The binder covers a surface of a PIN domain-containing protein from Pseudomonadota where strands, helices and loops near both ends of the chain come together. This surface mixes aliphatic and aromatic side chains with charged ones.

Target sequence: MIRVVYWDSDAFLALINEDKSASEMQGCNDVWAACEKGLVHIVTSTLTTAEVIHKKGTPKLDLSKRYLVSNFFRQDFISQKTLTREVAELARDVVWDSNIQPKDAVHVATCAYYRIRELHSFDSNLVKKGKINVSGFELIVQNPHGSAQSEFIVEDTKKFDG

Starting nanobody (VHH): QVQLVESGGGLVQPGGSLRLSCVDSRSTLSESILNWYRQAPGKERELVAALSIGGRAVYADSVKGRFTISRDNAKNTVYLQMRDLKPEDTAVYYCNLRDLGGPPLTPWGQGTQVTVSS

Computed backbone of the complex, before any changes:
């Protein structure tokens, strides 16, 4: 099965800024290379489009990197999902149930709504949650990382039912 | 109700060709990861081919170079073109979608039987 992962703005910014440790950057590059092979698909929110400028407390991206930002969202292995009312309401529930900041809750809710089990982030507050349950759907928050799965894996029909 | 209907199976000789079709009534193929699975008697269901939203195809090693997955969004149809068929390709073939437009709602269909007789 093609692996589906969610990337928040921090994951994209890591590729742009190249400011993570060698192992963390290898994780990002492994995901990107797998996407180019058609083995992985990245999902994100339209909220990410607005966020991929800087992290809180850092300078805005240099204008010379504007082209890189635009290029990410033109890739056909990246889907941006509109922040709908349904997702926003789910995000509000996430804030109440998991004590997650509203901005991060949008990313979590987008994962749950689209049944995406892997949320990739470098946000320490979000990553330290580890596993998050949203109305019976469990997702895992980790740094971007590759998979040893370069082959198809036959999955149980239960995974499709959510 | 949403239904996936597989068709195009049959009896063929080794080296023959078939084109399987799968029709989706929902018209969301452009937002879906598309899959073909097969299940031989006494074996587990295995993934044969997948097509990403961006149109990249991935194949099981056993069918690479012989099978081609494709889609026609205007007809809401997924295809599996099978060439150079072998006895080990004998199975019931199923299509499946991972619809990223909402919660997954695609149950397994009845499938279509492919029999390659030596």
């Amino acid at each position: 099965m093609i692996r589906v992962v969610y990337w928040d703005s921090d994951a994209f910014l890591a590729l742009i800024n190249e400011d993570k440790s060698a192992s963390e950057m290898q994780g990002c590059n492994d995901v990107w290379a797998a996407c180019e092979k058609g083995l992985v698909h990245i999902v994100t929110s339209t909220l990410t489009t607005a966020e991929v400028i800087h992290k809180k407390g850092t300078p805005k991206l240099d204008l010379s990197k504007r082209y890189l930002v635009s290029n990410f969202f033109r890739q056909d292995f990246i889907s941006q999902k509109t922040l709908t009312r349904e997702v926003a309401e789910l995000a509000r529930d996430v804030v109440w149930d998991s004590n997650i900041q509203p901005k991060d809750a949008v990313h979590v809710a987008t994962c749950a709504y689209y049944r995406i089990r892997e949320l990739h982030s470098f946000d320490s507050n979000l990553v330290k949650k580890g596993k998050i349950n949203v109305s019976g759907f469990e997702l895992i928050v980790q740094n971007p990382h590759g998979s040893a799965q370069s082959e198809f894996i036959v999955e149980d029909t239960k995974k499709f039912d959510g | 109700q949403v239904q996936l209907v597989e068709s195009g199976g049959g009896l063929v000789q080794p080296g023959g060709s078939l084109r399987l079709s799968c029709v989706d009534s929902r018209s969301t193929l452009s937002e879906s990861i598309l899959n073909w699975y097969r299940q031989a008697p006494g074996k587990e269901r295995e993934l044969v081919a997948a097509l990403s939203i961006g149109g990249r195809a991935v194949y099981a090693d056993s069918v690479k170079g012989r099978f081609t997955i494709s889609r026609d969004n205007a007809k809401n149809t997924v295809y599996l073109q099978m060439r150079d068929l072998k006895p080990e390709d004998t199975a019931v073939y199923y299509c499946n979608l991972r619809d990223l437009g909402g919660p997954p709602l695609t149950p397994w269909g009845q499938g279509t039987q492919v029999t390659v007789s030596s």

Residues are numbered sequentially along each chain, without an antibody scheme. All structures and outcomes here are computed predictions, not laboratory measurements. Each variant is built on the parent sequence, the best design so far, and compared with it.

## Variant 1

What does R98Y do in the binder's CDR3?

Prediction: It is expected to reduce affinity and is dropped. Arg98 lies against target Val4 and hydrogen-bonds to the backbone of target Arg115. Tyrosine may not reproduce that arrangement here, but the variant cannot be placed reliably.

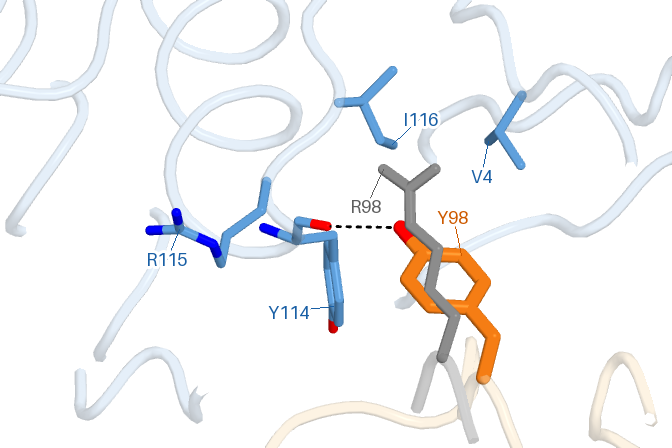
R98Y near target Val4 and Arg115, with the old side chain gray, the new one orange and target residues blue. Each close-up shows one of several predicted models, with close polar atoms joined by dashes; the text goes by what most predictions agree on, which may be fewer bonds.

## Variant 2

How does framework N96I fare together with R98W?

Prediction: The pair comes out behind, so the parent sequence stays. Binder Asn96 has no stable target contact, making the bulky indole that replaces Arg98 a plausible cause. Without a dependable structure or separate tests, neither change can be blamed.

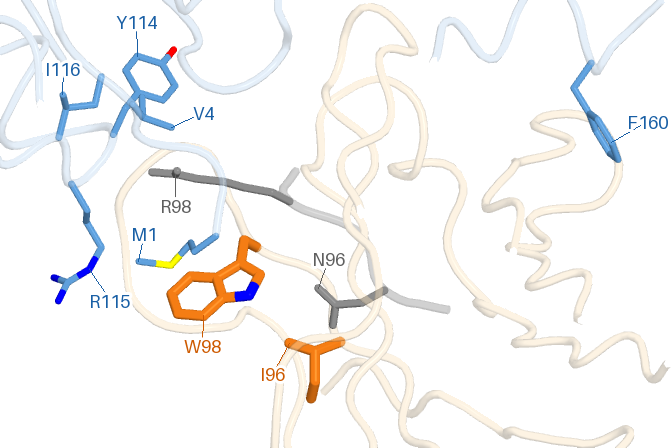
N96I and R98W near target Met1, Val4 and Arg115.

## Variant 3

What follows from A50G in CDR2 with R98K and P103L in CDR3?

Prediction: Predicted affinity decreases, and none is kept. Binder Ala50 rests on target Ile2, while binder Pro103 grazes target Tyr113 and Arg115. Glycine removes a packing methyl, lysine lacks arginine's hydrogen-bonding geometry, and leucine frees the backbone. Any could matter, as the new binding mode is uncertain.

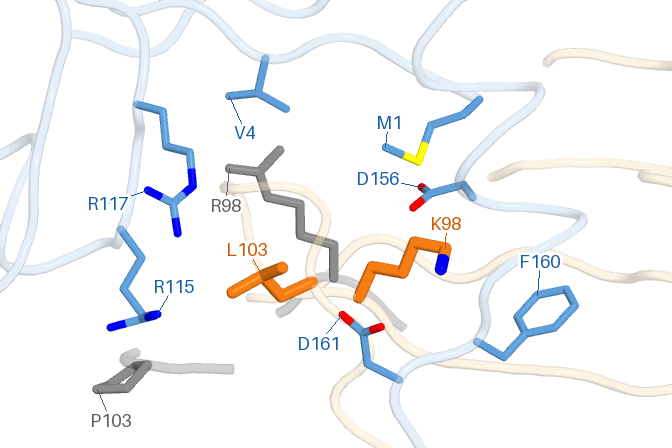
R98K and P103L with target Val4, Arg115 and Phe160.

## Variant 4

What if two loop glycines gain side chains, through G54Y and G102S?

Prediction: By the model, this variant is less likely to bind, and it is set aside. In the parent sequence, Gly54 only brushes target Asp76, and Gly102 target Tyr114. Added bulk might crowd the site or bend a loop, but no trustworthy pose shows either.

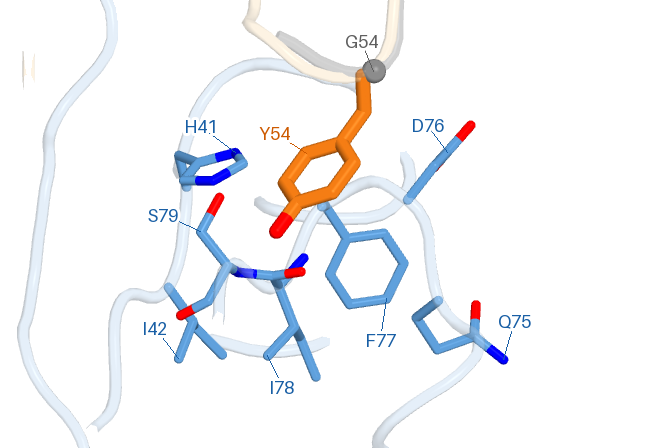
G54Y laid onto the parent's pose, near target His41 and Asp76.

## Variant 5

How does G102P alone affect the binder?

Prediction: It is expected to enhance affinity and enters the parent sequence. Where glycine hardly reaches target Tyr114, this CDR3 proline sits against target Tyr113. Proline rings pair well with aromatic faces and restrict backbone motion, and both effects may contribute.

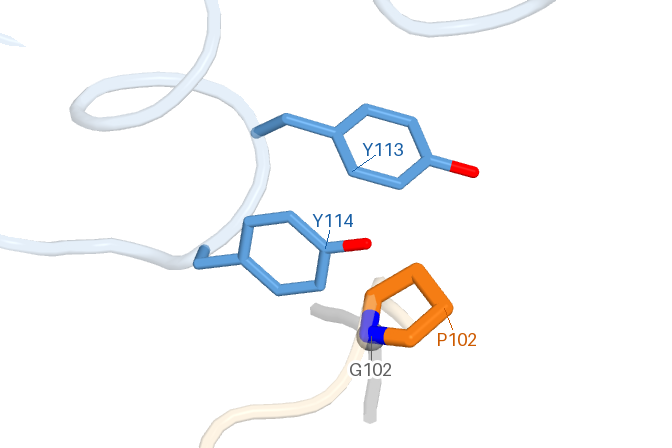
G102P beside target Tyr113 and Tyr114.

## Variant 6

With binder Pro102 in place, what do R98Y and T106N do?

Prediction: Together they come out ahead, and both are carried forward. Binder Tyr98 keeps the contact with target Val4 but loses the bond to target Arg115, and neither residue at binder position 106 makes a lasting contact. The binder shifts, bringing its Pro104 against target Tyr114. Since R98Y is unfavorable in the starting design, its effect may depend on Pro102 or be offset by T106N.

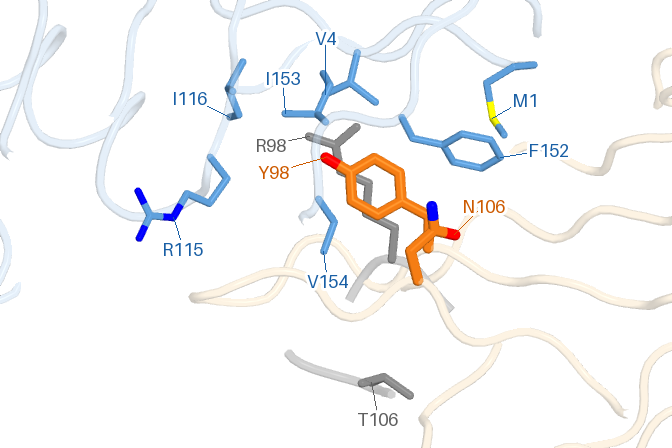
R98Y and T106N near target Val4, Arg115 and Phe152.

## Variant 7

What is the effect of P102M?

Prediction: The change is predicted to be harmful, so proline remains. Binder Pro102 now touches both target Tyr113 and Tyr114, whereas methionine finds no steady partner as the binder moves. This suggests that proline's compact, rigid shape matters more than hydrophobicity alone.

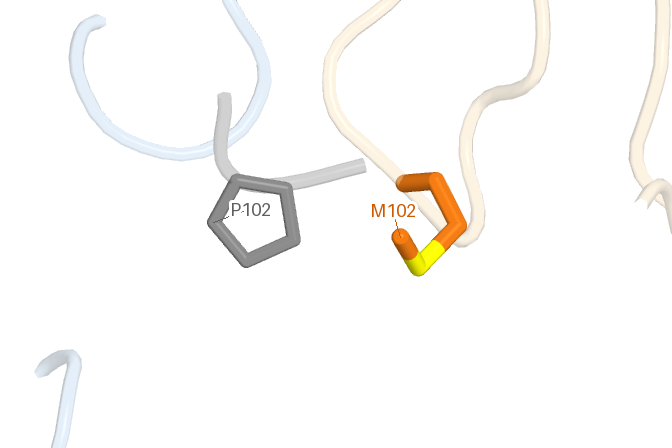
P102M with the old binder laid onto the new pose and no target residue close enough to draw.

## Variant 8

How do I33A in CDR1 and G101R in CDR3 fare?

Prediction: Predicted affinity falls sharply, and both are discarded. Binder Ile33 meets target Ile2, a hydrophobic contact that alanine may be too short to keep. Arginine adds bulk and charge where binder Gly101 skims target Tyr114. The modelled complex is too uncertain to separate these explanations.

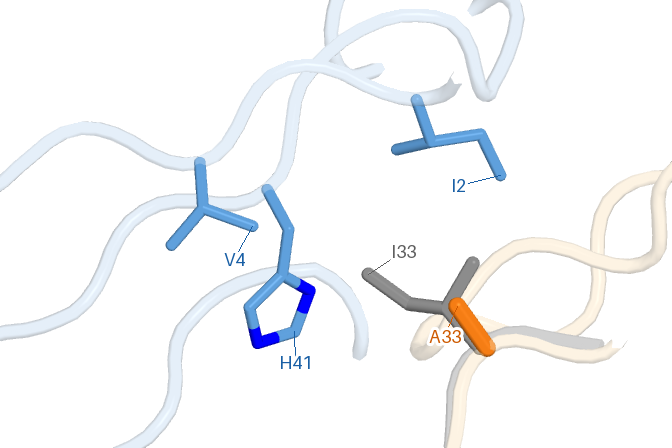
I33A laid onto the parent's pose, near target Ile2, Val4 and His41.

## Variant 9

What does P104G do in CDR3?

Prediction: It comes out behind and is not adopted. Binder Pro104 nestles against target Tyr114 and Arg115, while glycine, in a shifted pose, keeps only a glancing touch on Arg115. Losing the ring probably costs packing that nothing replaces in this setting.

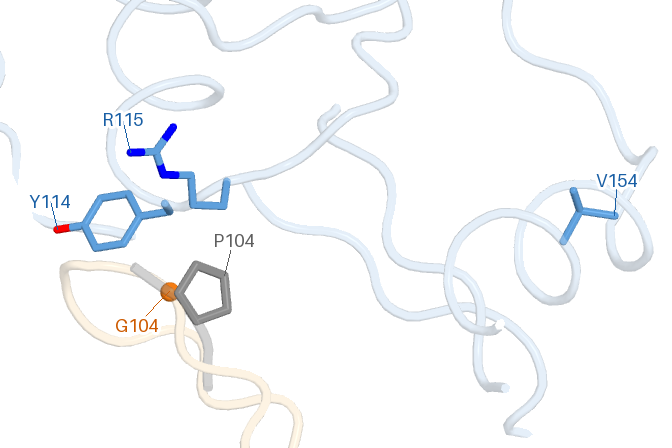
P104G beside target Tyr114 and Arg115.

## Variant 10

What happens with I33V?

Prediction: It is predicted to be harmless but offers no clear gain, so Ile33 stays. Both side chains contact target Ile2. Valine is one carbon smaller yet still branched and hydrophobic, which appears sufficient here.

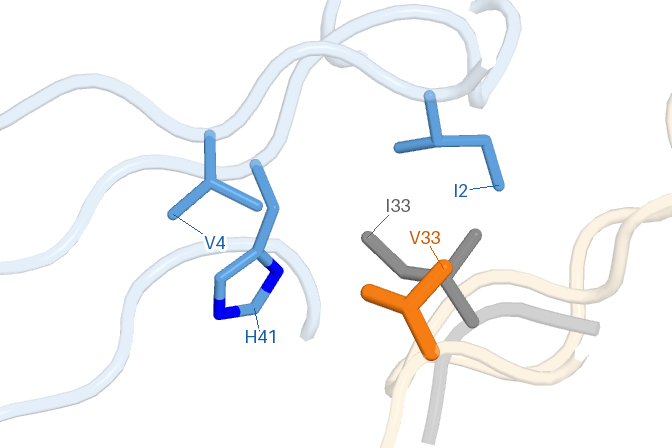
I33V near target Ile2, Val4 and His41.

## Variant 11

What comes of R56K in CDR2 with L100I in CDR3?

Prediction: They are expected to reduce affinity greatly, and neither is retained. Binder Arg56 forms a salt bridge with target Asp76 and a hydrogen bond to the backbone of target Glu36. Lysine loses both and pairs with target Asp156 as the binder repositions. Binder Ile100 preserves the backbone bond to target Lys81 but trades packing on target Val4 for Val43 and Lys81. Similar chemistry evidently need not preserve geometry, though either change could be responsible.

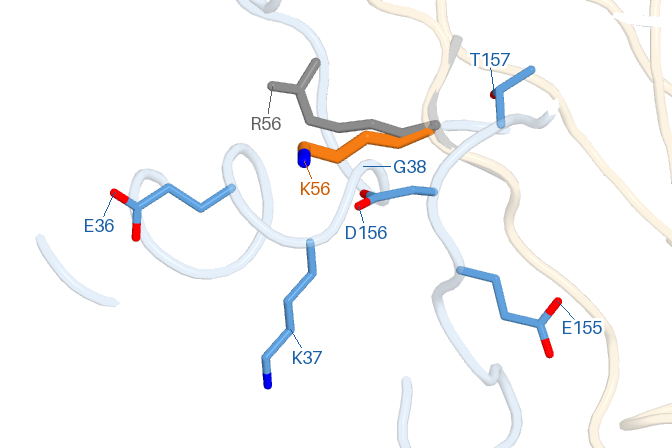
R56K near target Glu36, Gly38 and Asp156, with the old binder laid onto the new pose.

## Variant 12

How does the binder respond to L105R in CDR3?

Prediction: Predicted affinity increases, and Arg105 joins the parent sequence. The pose adjusts, but neither leucine nor arginine holds a consistent target contact, so the contacts do not explain the gain.

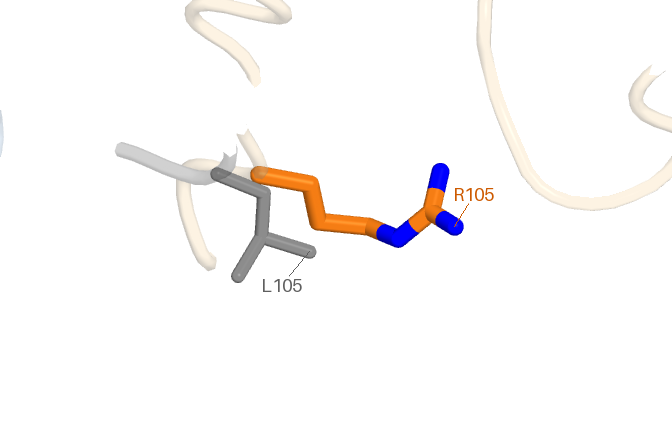
L105R with the old binder laid onto the new pose and no target residue within drawing range.

## Variant 13

What if P104G is combined with N106T?

Prediction: The variant is far less likely to bind, by the model, and is rejected. It removes the proline that leans on target Tyr113 and Tyr114, and no reliable pose emerges. The drop exceeds that of P104G alone, hinting that binder Asn106 matters despite lacking a steady contact, although the parent sequence has also changed.

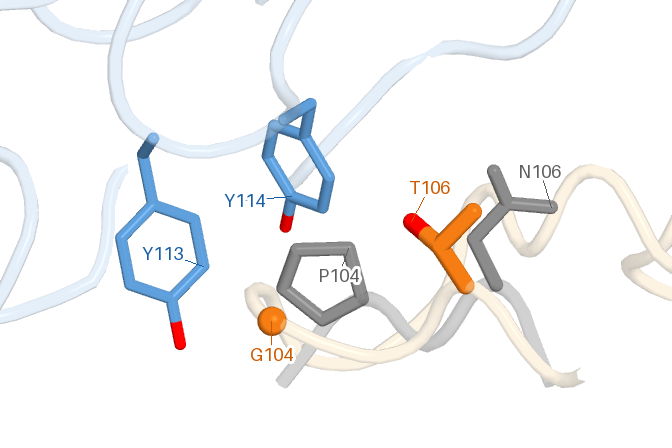
P104G and N106T laid onto the parent's pose, near target Tyr113 and Tyr114.

## Variant 14

What does Y59T do in CDR2?

Prediction: Predicted affinity is about the same, and Tyr59 is retained. Tyrosine lightly touches target Phe152 and Ile153, while threonine contacts and hydrogen-bonds to target Glu155. The new bond may do little more than replace bonds to water.

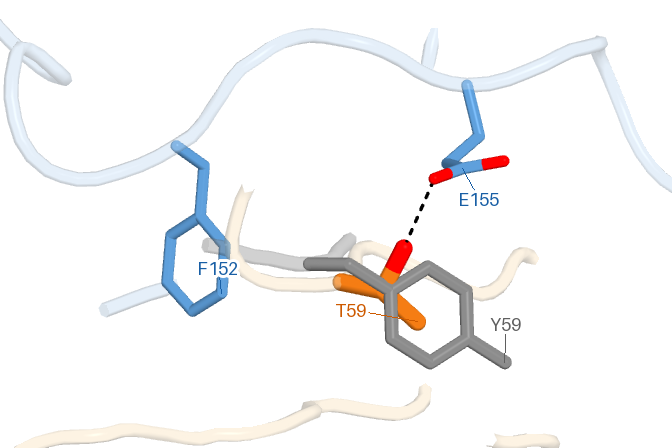
Y59T near target Phe152 and Glu155.

## Variant 15

How do V58H in CDR2 and Y98I and P104G in CDR3 fare together?

Prediction: The combination is predicted to be helpful, and all three pass into the parent sequence. Binder His58 keeps valine's contacts with target Leu39 and Phe152, adds target Ile2 and Gly38, and hydrogen-bonds to the target backbone at Lys37 and Gly38. A ring that can both pack and hydrogen-bond seems suited to this patch.

Binder Ile98 only grazes target Ile2 and Val4, giving up the bonds that Tyr98 by now makes to the backbone of target Tyr114 and Arg115. In the shifted pose, binder Gly104 bonds backbone to backbone with target Tyr113, while binder Pro102 and Pro103 gain packing on target Tyr114 and Tyr113, respectively. That may explain why glycine is tolerated here, but no single change can take the credit.

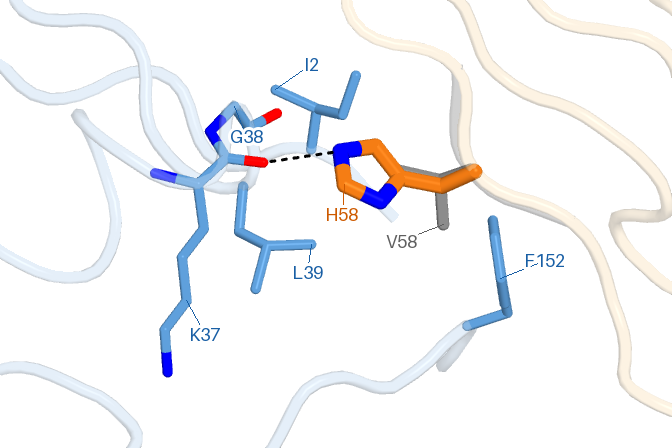
V58H among target Ile2, Lys37, Gly38, Leu39 and Phe152, with the old binder laid onto the new pose.

## Variant 16

What is the effect of I53G in CDR2?

Prediction: It comes out far behind, so isoleucine stays. Binder Ile53 presses against His41 on a target strand. Glycine removes that side chain and may loosen the loop, a likely explanation even though the variant's placement is unresolved.

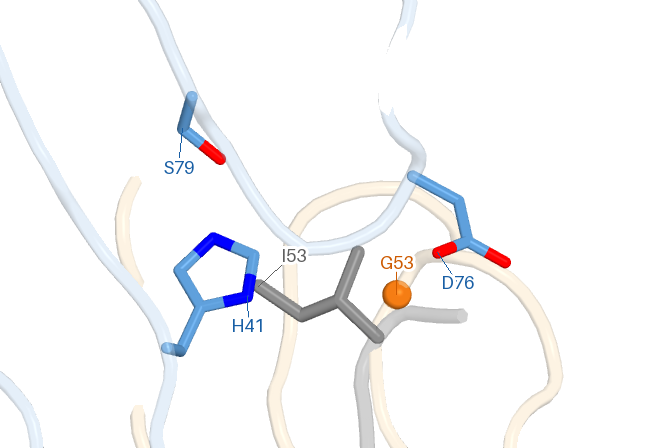
I53G near target His41, Asp76 and Ser79.

## Variant 17

What results from E31Y in CDR1 with R56K and H58V?

Prediction: The set is expected to reduce affinity and is not kept. Binder Tyr31 loses the salt bridge to target Lys81, and binder Lys56 loses the one to target Asp76 along with the bond to target Glu36. Binder Val58 cannot make histidine's hydrogen bonds. Binder Ile98 gains packing on target Val4, apparently too little to offset these combined polar losses.

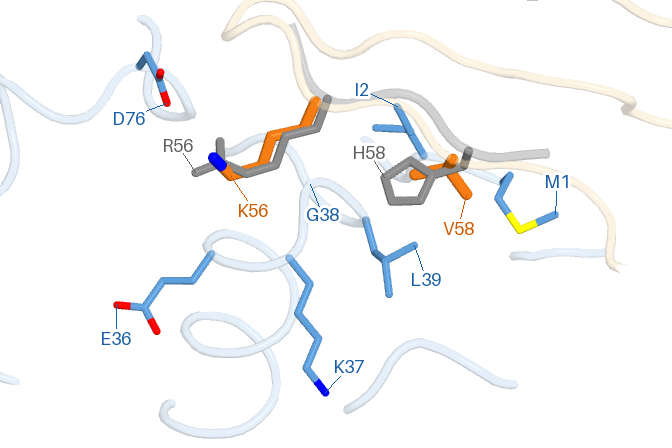
H58V and R56K near target Glu36, Gly38, Leu39 and Asp76.

## What the target wants

The best design overall is variant 15, which is far ahead of the start in the prediction and has a confidently modelled interface. It carries V58H, R98I, G102P, P104G, L105R and T106N.

Final sequence: QVQLVESGGGLVQPGGSLRLSCVDSRSTLSESILNWYRQAPGKERELVAALSIGGRAHYADSVKGRFTISRDNAKNTVYLQMRDLKPEDTAVYYCNLIDLGPPGRNPWGQGTQVTVSS

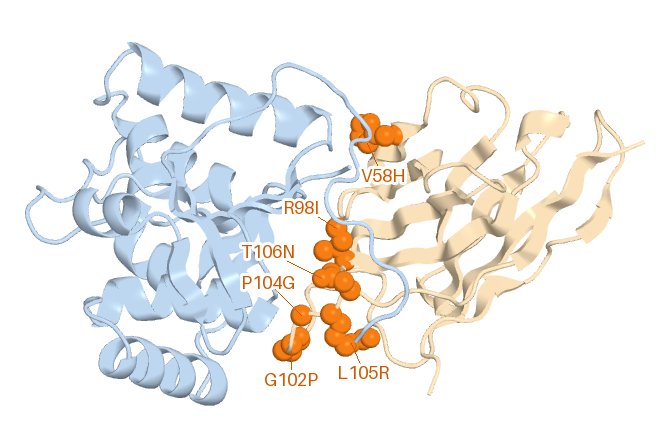
The final complex, with the target pale blue, the binder pale orange and side chains that differ from the start as orange spheres.

The predictions favor a hydrophobic center: binder Ile33 (or valine) and Ala50 on target Ile2, binder Ile53 on target His41, and binder Leu100 on target Val43. Framework Leu47 and Tyr94 extend it to target Phe152 and Phe160.

Around that center, they favor specific polar partners: an acid at binder position 31 for target Lys81, arginine at 56 for target Asp76, and histidine at 58 for the target backbone at Lys37 and Gly38. In CDR3, they favor prolines at 102 and 103 against the target's Tyr113 and Tyr114 patch, with binder Asn106 hydrogen-bonding to target Arg115 in the final model.

The predictions argue against stripping the side chain from binder position 53 or putting flexible methionine at 102, and both variants with lysine at 56 fall behind. Binder positions 98 and 104 appear to depend on their neighbors, so changes there are best judged together with the surrounding loops.